# Exploring an antibody interface with a bacterial STAS domain protein

The target is a bacterial protein containing a STAS domain. The site is a largely acidic patch of loops, with contributions from neighbouring strands and helices, and the binder is an antibody Fv.

Target sequence: MSHIERKDGVVTMKPGVDIVASQCVGLKKEFLEIINSGEKKISIDLSETEMIDSSGIGLLISIRNSLANNGGGEIELIHLSDDLRQLFKVMRLDNHFTIR

Starting design: VH: EVQLQESGPSLVKPSQTLSLTCSVTGDSISSRSWSWIRKFPGNKLEYMGYISSSGRTYYHPSLKSRISITRDTSKNQHYLQLSSVTTEDTATYYCANLAFEYWGEGTLVTVSA VL: DIVLTQSPATLSVTPGDSVSLSCRASQSVGRDLHWYQQKSHESPRLLIKYVDERVSGIPSRFSGSGSGTDFTLSINSVETEDFGMYFCQQRKNKPRTFGGGTKLEIK

In silico complex, binder last:
Amino acid sequence: MSHIERKDGVVTMKPGVDIVASQCVGLKKEFLEIINSGEKKISIDLSETEMIDSSGIGLLISIRNSLANNGGGEIELIHLSDDLRQLFKVMRLDNHFTIR
Amino acid sequence: EVQLQESGPSLVKPSQTLSLTCSVTGDSISSRSWSWIRKFPGNKLEYMGYISSSGRTYYHPSLKSRISITRDTSKNQHYLQLSSVTTEDTATYYCANLAFEYWGEGTLVTVSA
Amino acid sequence: DIVLTQSPATLSVTPGDSVSLSCRASQSVGRDLHWYQQKSHESPRLLIKYVDERVSGIPSRFSGSGSGTDFTLSINSVETEDFGMYFCQQRKNKPRTFGGGTKLEIK
Repeated sequence: MSHIERKDGVVTMKPGVDIVASQCVGLKKEFLEIINSGEKKISIDLSETEMIDSSGIGLLISIRNSLANNGGGEIELIHLSDDLRQLFKVMRLDNHFTIR
Repeated sequence: EVQLQESGPSLVKPSQTLSLTCSVTGDSISSRSWSWIRKFPGNKLEYMGYISSSGRTYYHPSLKSRISITRDTSKNQHYLQLSSVTTEDTATYYCANLAFEYWGEGTLVTVSA
Repeated sequence: DIVLTQSPATLSVTPGDSVSLSCRASQSVGRDLHWYQQKSHESPRLLIKYVDERVSGIPSRFSGSGSGTDFTLSINSVETEDFGMYFCQQRKNKPRTFGGGTKLEIK
């Protein structure tokens, strides 16, 4: 389902799907496995994600909190579409993630 | 390994509907977003649209009145329909994932009377 | 629509030469600019995504640079297998658009 790449101490995880309610249980499991394996720097590649609903936003925030509670750094979001960039800006979510 | 294969008629008459199938192996089509692209004679590439993993669609504005992209997750296939074709729709048609990391082999469709 | 203008239209080189292919956008696409190779009778192949991120399996002689409106694909020491068409693509604005291509051919 998702693609995971490890390089230079950063784990890049590409969901490959929209981050919506029906996908959140599976994605949560994958992210928690990364965090529980001891990884401290996570980058989320949104290049195949066109939509994130309210459940998806809650998931991303939950994962950020889990990473922080396990001694990790900030969650980085990369390769966002213009629509997603606008969503995060309007909702002031750019204060919660490093958006590149 | 993800593989894509286009199939459908190679010749379509003007005013008819062009219908193509993209068959996907090595991944579930519900786990990704899928695109259609065409290449005209003269090497011009045009992005036609996509269907997302959640089933939402996007269509190129110039095609919006004539195009439909659908899927059948039980067959692991997605489909392109382009209605009211003209000779200007003659092209090689490709399916790809949304990030364009995987492409089908392409299928030439000629629209001729 | 964002127009991508590729130059030159044709580039004739000898294997071993180093070359640069240009892609210019009609308005800023930030870093949402991608490069494809298409050889005769083959499908396009993604070479470089997001300006400079080489796709796994692409030889290190390929590199990309630029930002905003001006982008370059560089090929250090062209090999005989590199001849074919090269396209740039932007994904910043819908519709997503491709450049007209540069043909890399043997002289």

Binder residues carry H: for the heavy chain or L: for the light chain, while target residues have no prefix. Numbering runs sequentially along each chain. Every structure and binding effect here comes from computational prediction, not measurement.

At the start, the heavy chain meets Lys14, Val17, Asp18, Glu48, Glu50 and Met51, while the light chain reaches Ser47, Glu50, His79, Asp82 and Asp83. Each mutant is built on and compared with the baseline, the best design so far.

## H:S31D and H:S53T

What happens with aspartate in CDR-H1 and threonine in CDR-H2? The mutant is predicted to bind far worse, with no reliable pose. In the baseline, H:Ser31 skims Met1, Gly16 and Val17, while H:Ser53 rests against Val17 and hydrogen-bonds to the Asp18 backbone. Added negative charge near Asp18 or crowding by threonine's methyl group could be responsible.

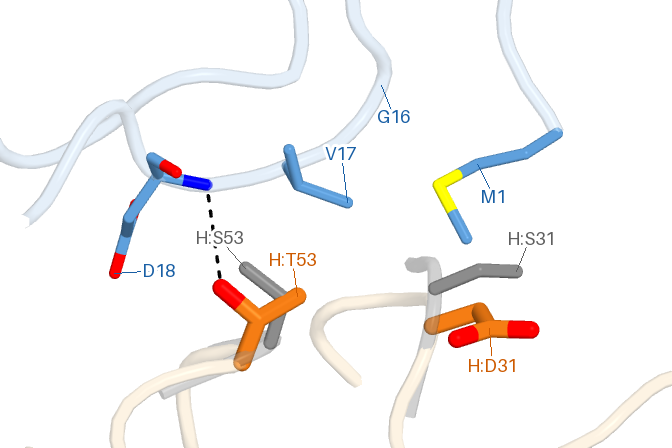
H:S31D and H:S53T beside Met1, Gly16, Val17 and Asp18, with old side chains gray, new ones orange and target residues blue. Throughout, dashed lines are the polar contacts of just the one model drawn; only those that persist from model to model count as bonds in the text.

## H:S33R and L:E53T

How do arginine in CDR-H1 and threonine in CDR-L2 fare? This pair ranks far lower, and its placement is uncertain. H:Ser33 only grazes Gly16 and Glu48, and L:Glu53 hydrogen-bonds to His79. Arginine may not fit, or threonine may fall short of the histidine, but the effects cannot be separated.

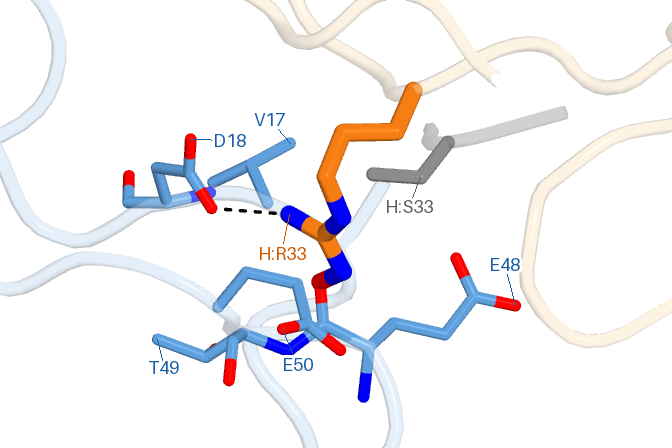
H:S33R near Val17, Asp18, Glu48 and Glu50.

## H:S54R and H:A99S

What about arginine in CDR-H2 with serine in CDR-H3? The modelled interface improves greatly. H:Ser54 hydrogen-bonds to Asp18, whereas arginine reaches further, lying against Val20 and Met51 and forming a salt bridge with Asp53. H:Ala99 simply rests on Glu48, whereas serine hydrogen-bonds to Lys14 and Glu48, also engaging the latter through its backbone.

Nearby, H:Ser31 gains contact with Val17 and a backbone hydrogen bond to Asp18. Both new side chains appear to suit their partners, though this mutant cannot divide the credit. It becomes the baseline.

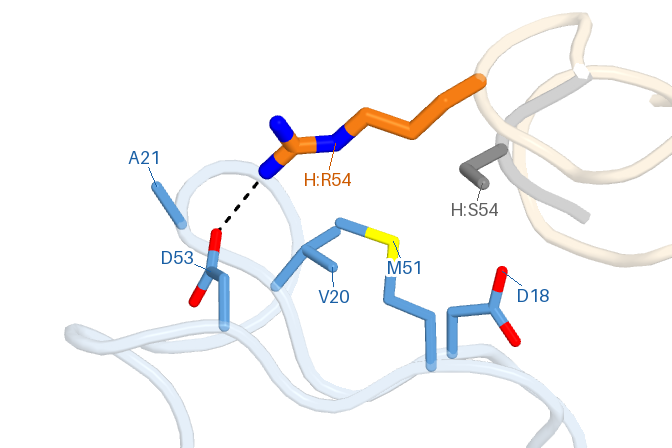
H:S54R among Asp18, Val20, Met51 and Asp53.

## H:Y50F and H:L98E

What follows from removing a CDR-H2 hydroxyl and adding an acid to CDR-H3? Binding is predicted to be severely impaired, and no dependable pose emerges. H:Tyr50 hydrogen-bonds to Glu50, which a phenylalanine side chain cannot do. H:Leu98 lies against Glu48 and Glu50, where another glutamate would probably be repelled. Either change could matter.

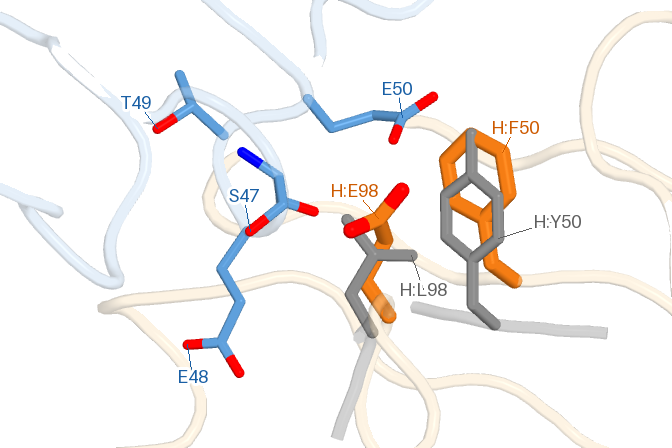
H:L98E and H:Y50F around Ser47, Glu48, Thr49 and Glu50.

## H:E101D

Does the length of this CDR-H3 acid matter? The shorter aspartate is predicted to bind better. It keeps the salt bridge to Lys14, while H:Ser99 settles against Ser47 and Glu48 and a close approach between the like charges of L:Lys49 and Lys14 drops out. The shorter link may let the loop sit more snugly. H:E101D joins the baseline.

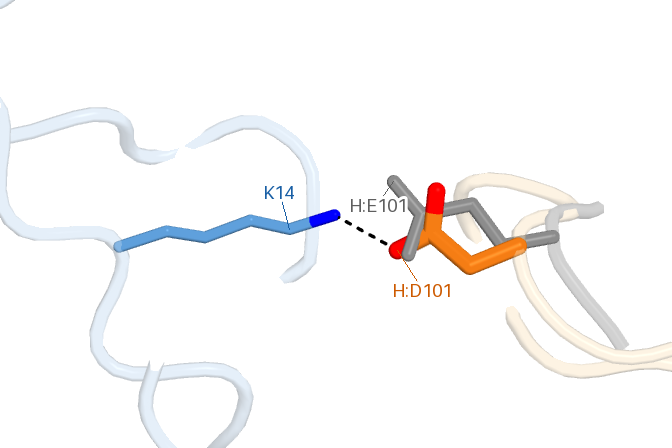
H:E101D next to Lys14.

## H:S53A

What does alanine do at this CDR-H2 position? It is predicted to destabilize the complex considerably. In the current baseline, H:Ser53 touches and hydrogen-bonds to Asp18, whereas alanine merely brushes Val17. The pose shifts, and although L:Lys94 gains a salt bridge to Glu50, CDR-H1 loses contacts with Gly16, Val17 and Asp18. The hydroxyl seems to help position the antibody on this loop.

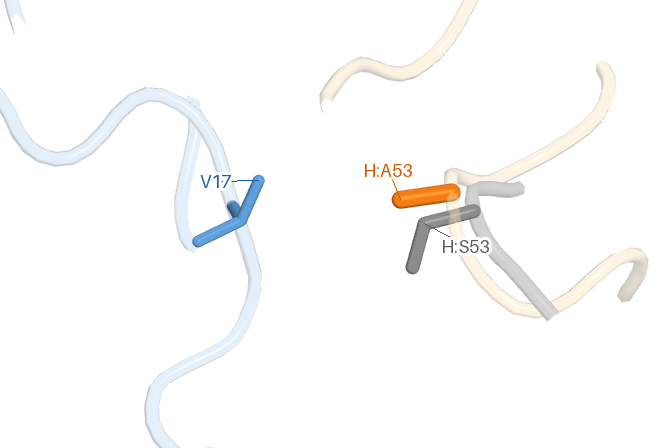
H:S53A near Val17, with the old binder laid onto the new pose.

## H:L98F

How does an aromatic ring compare with leucine in CDR-H3? The mutant ranks higher. Phenylalanine preserves both the backbone hydrogen bond to Glu48 and the packing against Glu48 and Glu50, while L:Lys94 picks up a salt bridge to Asp83. The local contacts do not explain the gain, although a broad ring may cover the glutamates' carbon stems better. H:L98F is carried forward.

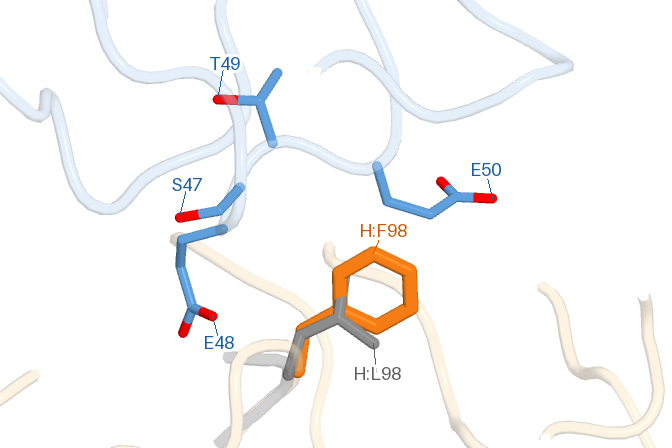
H:L98F alongside Ser47, Glu48, Thr49 and Glu50.

## H:R54S and L:N93K

What if serine returns to CDR-H2 while lysine enters CDR-L3? The modelled interface deteriorates. H:Ser54 gives up arginine's contacts with Met51 and Asp53 in exchange for hydrogen bonds to Asp18, and CDR-H1 loses contacts along Gly16 to Asp18. L:Lys93, like the asparagine it replaces, hardly reaches Asp82, so its charge finds no firm partner.

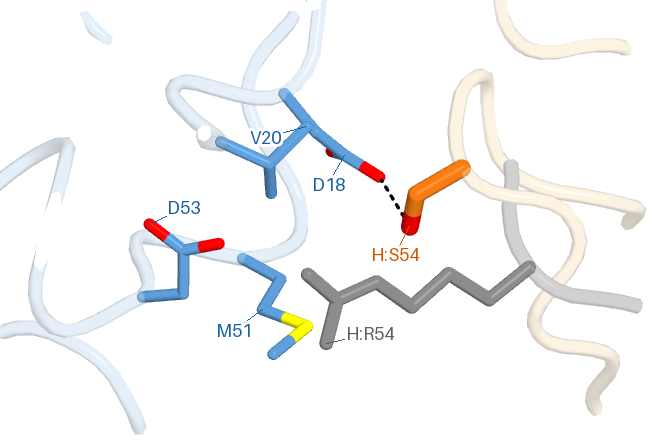
H:R54S with Asp18, Val20, Met51 and Asp53.

## H:R54S

And what does that reversion do alone? It too is predicted to impair binding, so the lysine is not needed to explain the previous drop. Serine again turns to Asp18, joined by H:Ser52, while H:Ser31 loses its hold on Val17 and Asp18. This isolates a benefit of H:Arg54, probably its ability to lie along Met51 and deliver a charge to Asp53.

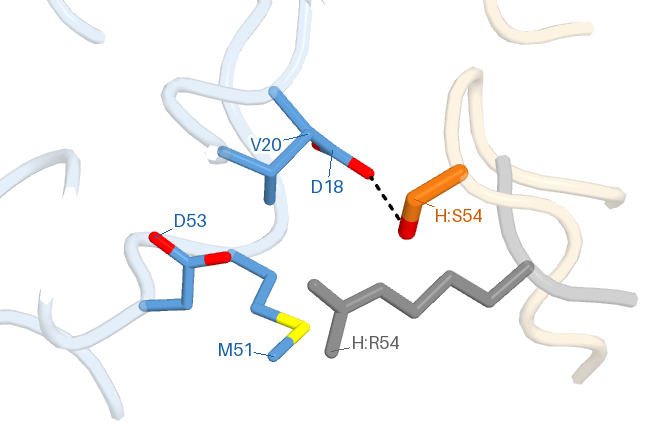
H:R54S on its own, near Asp18, Val20, Met51 and Asp53.

## L:R91G

What is the effect of glycine at this CDR-L3 position? The mutant is predicted to bind worse. Neither residue makes a lasting target contact, but L:Lys92 gains packing against Asp82 and H:Ser99 loses its hydrogen bond to Lys14. The cause is unclear, though arginine may support the neighbouring loops or offset the site's negative charge.

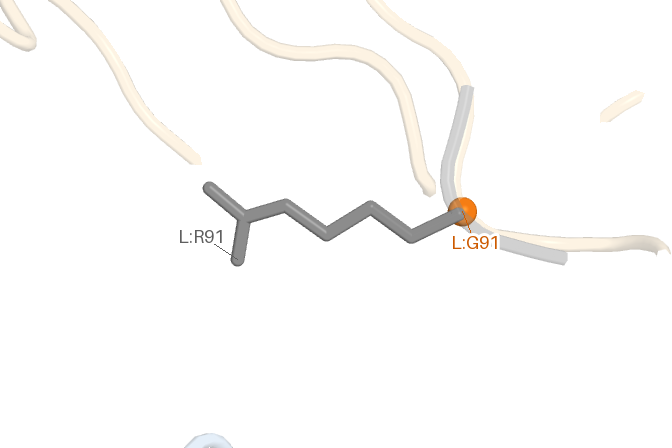
L:R91G, with no target residue close enough to be drawn.

## L:Y50D

How does aspartate compare with tyrosine in CDR-L2? It ranks much lower. L:Tyr50 lies across Ser47 and His79, while aspartate touches and hydrogen-bonds to His79 but leaves Ser47. The new bond apparently cannot make up for losing the ring and adding negative charge near an acidic surface.

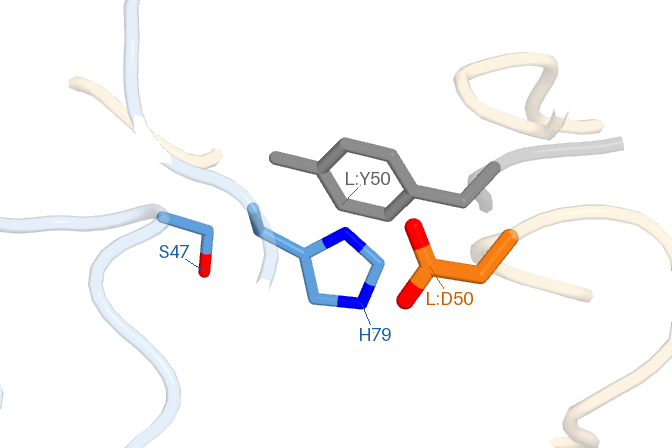
L:Y50D beside Ser47 and His79.

## H:F98K

What happens when lysine faces the glutamates from CDR-H3? The modelled interface deteriorates sharply. Lysine forms a salt bridge with Glu50, but phenylalanine's packing on Glu48 and Glu50 disappears, along with the backbone bond to Glu48. CDR-H1 also loses contacts with Gly16, Val17 and Asp18. Nonpolar bulk seems more valuable here than a complementary charge.

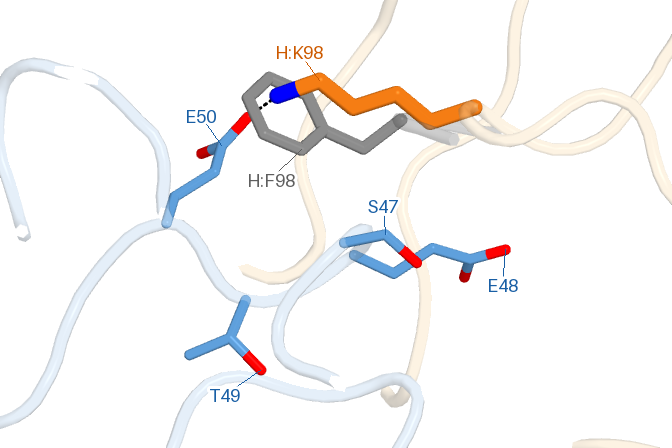
H:F98K near Ser47, Glu48, Thr49 and Glu50.

## H:R54Y and H:F98E

How does tyrosine in CDR-H2 combine with glutamate in CDR-H3? The pair is predicted to bind much worse, with no trustworthy pose. Tyrosine cannot reproduce the salt bridge from H:Arg54 to Asp53, and glutamate replaces the ring resting on Glu48 and Glu50 with a like charge. Both are plausible causes.

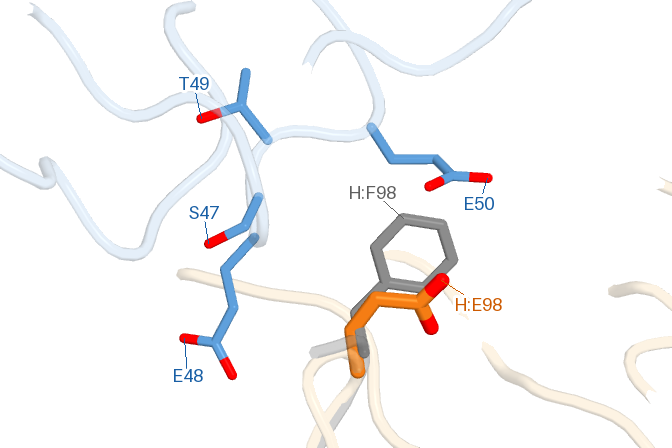
H:F98E by Ser47, Glu48, Thr49 and Glu50.

## H:R56L

What does leucine do in place of this CDR-H2 arginine? Predicted binding is essentially unchanged, and the baseline stays. H:Arg56 forms a salt bridge with Glu50, whereas leucine makes no persistent contact. That bridge appears dispensable, perhaps because H:Tyr50 and H:Phe98 already engage Glu50.

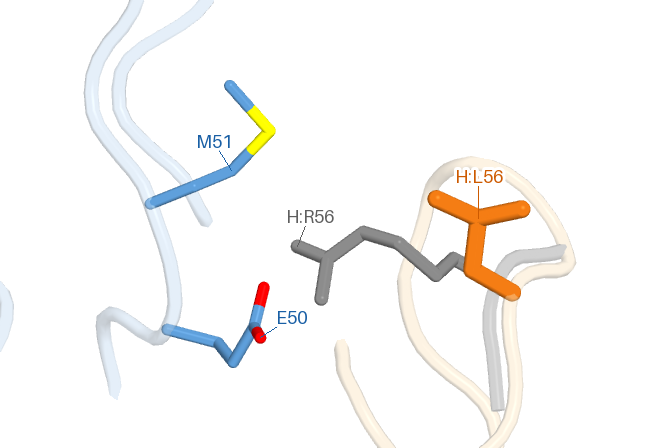
H:R56L near Glu50 and Met51.

## H:S31Y and H:D101W

What comes of placing aromatics in CDR-H1 and CDR-H3? The mutant ranks lower. H:Tyr31 keeps serine's contacts with Val17 and Asp18 and extends to Gln23. H:Trp101 scarcely meets Lys14, where aspartate forms a salt bridge. Losing that bridge is the likelier cause, although neither substitution is tested alone.

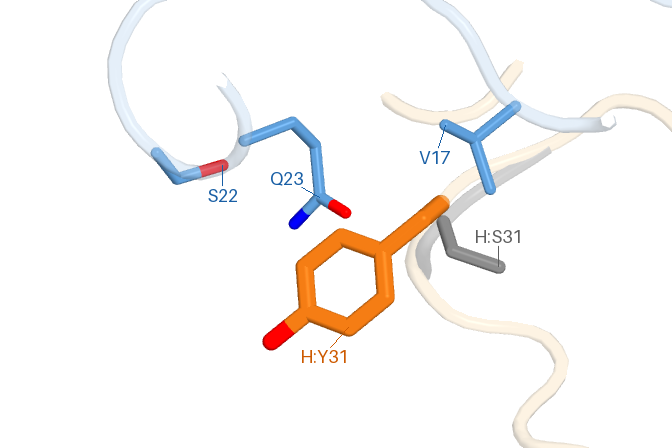
H:S31Y with Val17, Ser22 and Gln23.

## H:S99Q

How does a longer polar side chain fare here in CDR-H3? Glutamine is predicted to destabilize the complex greatly, leaving the pose unresolved. H:Ser99 nestles against Ser47 and Glu48 and hydrogen-bonds to Lys14 and Glu48. Since alanine also fits here, glutamine is probably too large.

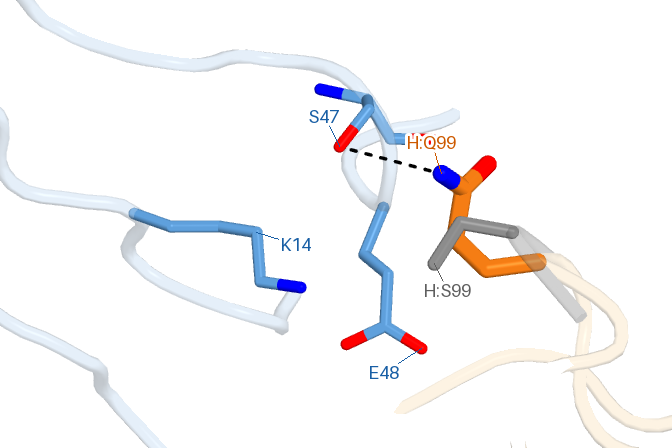
H:S99Q among Lys14, Ser47 and Glu48.

## What this target wants

The best design combines H:S54R, H:A99S, H:E101D and H:L98F. It ranks far above the start, with a confidently predicted interface.

Final design: VH: EVQLQESGPSLVKPSQTLSLTCSVTGDSISSRSWSWIRKFPGNKLEYMGYISSRGRTYYHPSLKSRISITRDTSKNQHYLQLSSVTTEDTATYYCANFSFDYWGEGTLVTVSA VL: DIVLTQSPATLSVTPGDSVSLSCRASQSVGRDLHWYQQKSHESPRLLIKYVDERVSGIPSRFSGSGSGTDFTLSINSVETEDFGMYFCQQRKNKPRTFGGGTKLEIK

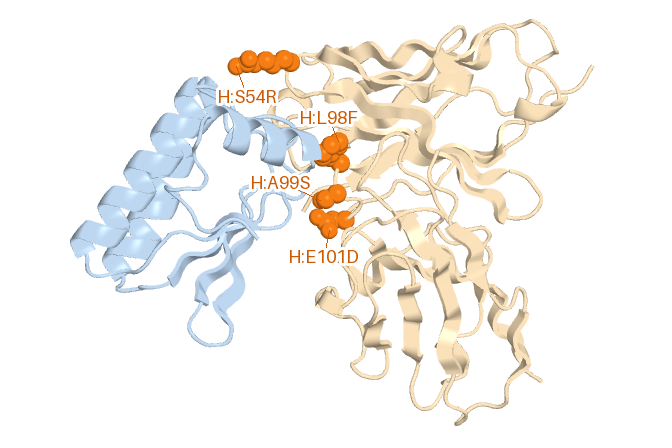
The whole final complex, with the target pale blue, the binder pale orange and side chains that differ from the start as orange spheres.

At the centre, the predictions favor a CDR-H3 fitted closely around Glu48 and Glu50, with nonpolar bulk at H:98, preferably phenylalanine, a small residue such as serine at H:99, and a short acid at H:101 for Lys14. In CDR-H2, they favor serine at H:53 for Asp18 and arginine at H:54 for Met51 and Asp53. In the light chain, they favor keeping the L:Tyr50 ring against Ser47 and His79, and retaining L:Arg91 despite its lack of steady contact.

H:Arg32 and H:Asn97 also engage Glu48, H:Tyr50 meets Glu50, and L:Lys92 and L:Lys94 pair with Asp82 and Asp83, although none is tested alone. H:56 appears more tolerant.

The predictions disfavor charge at H:98, a long side chain at H:99, losing the hydroxyl at H:53 and an acid at L:50. Even on this acidic site, a new salt bridge is not expected to pay off when it costs close packing.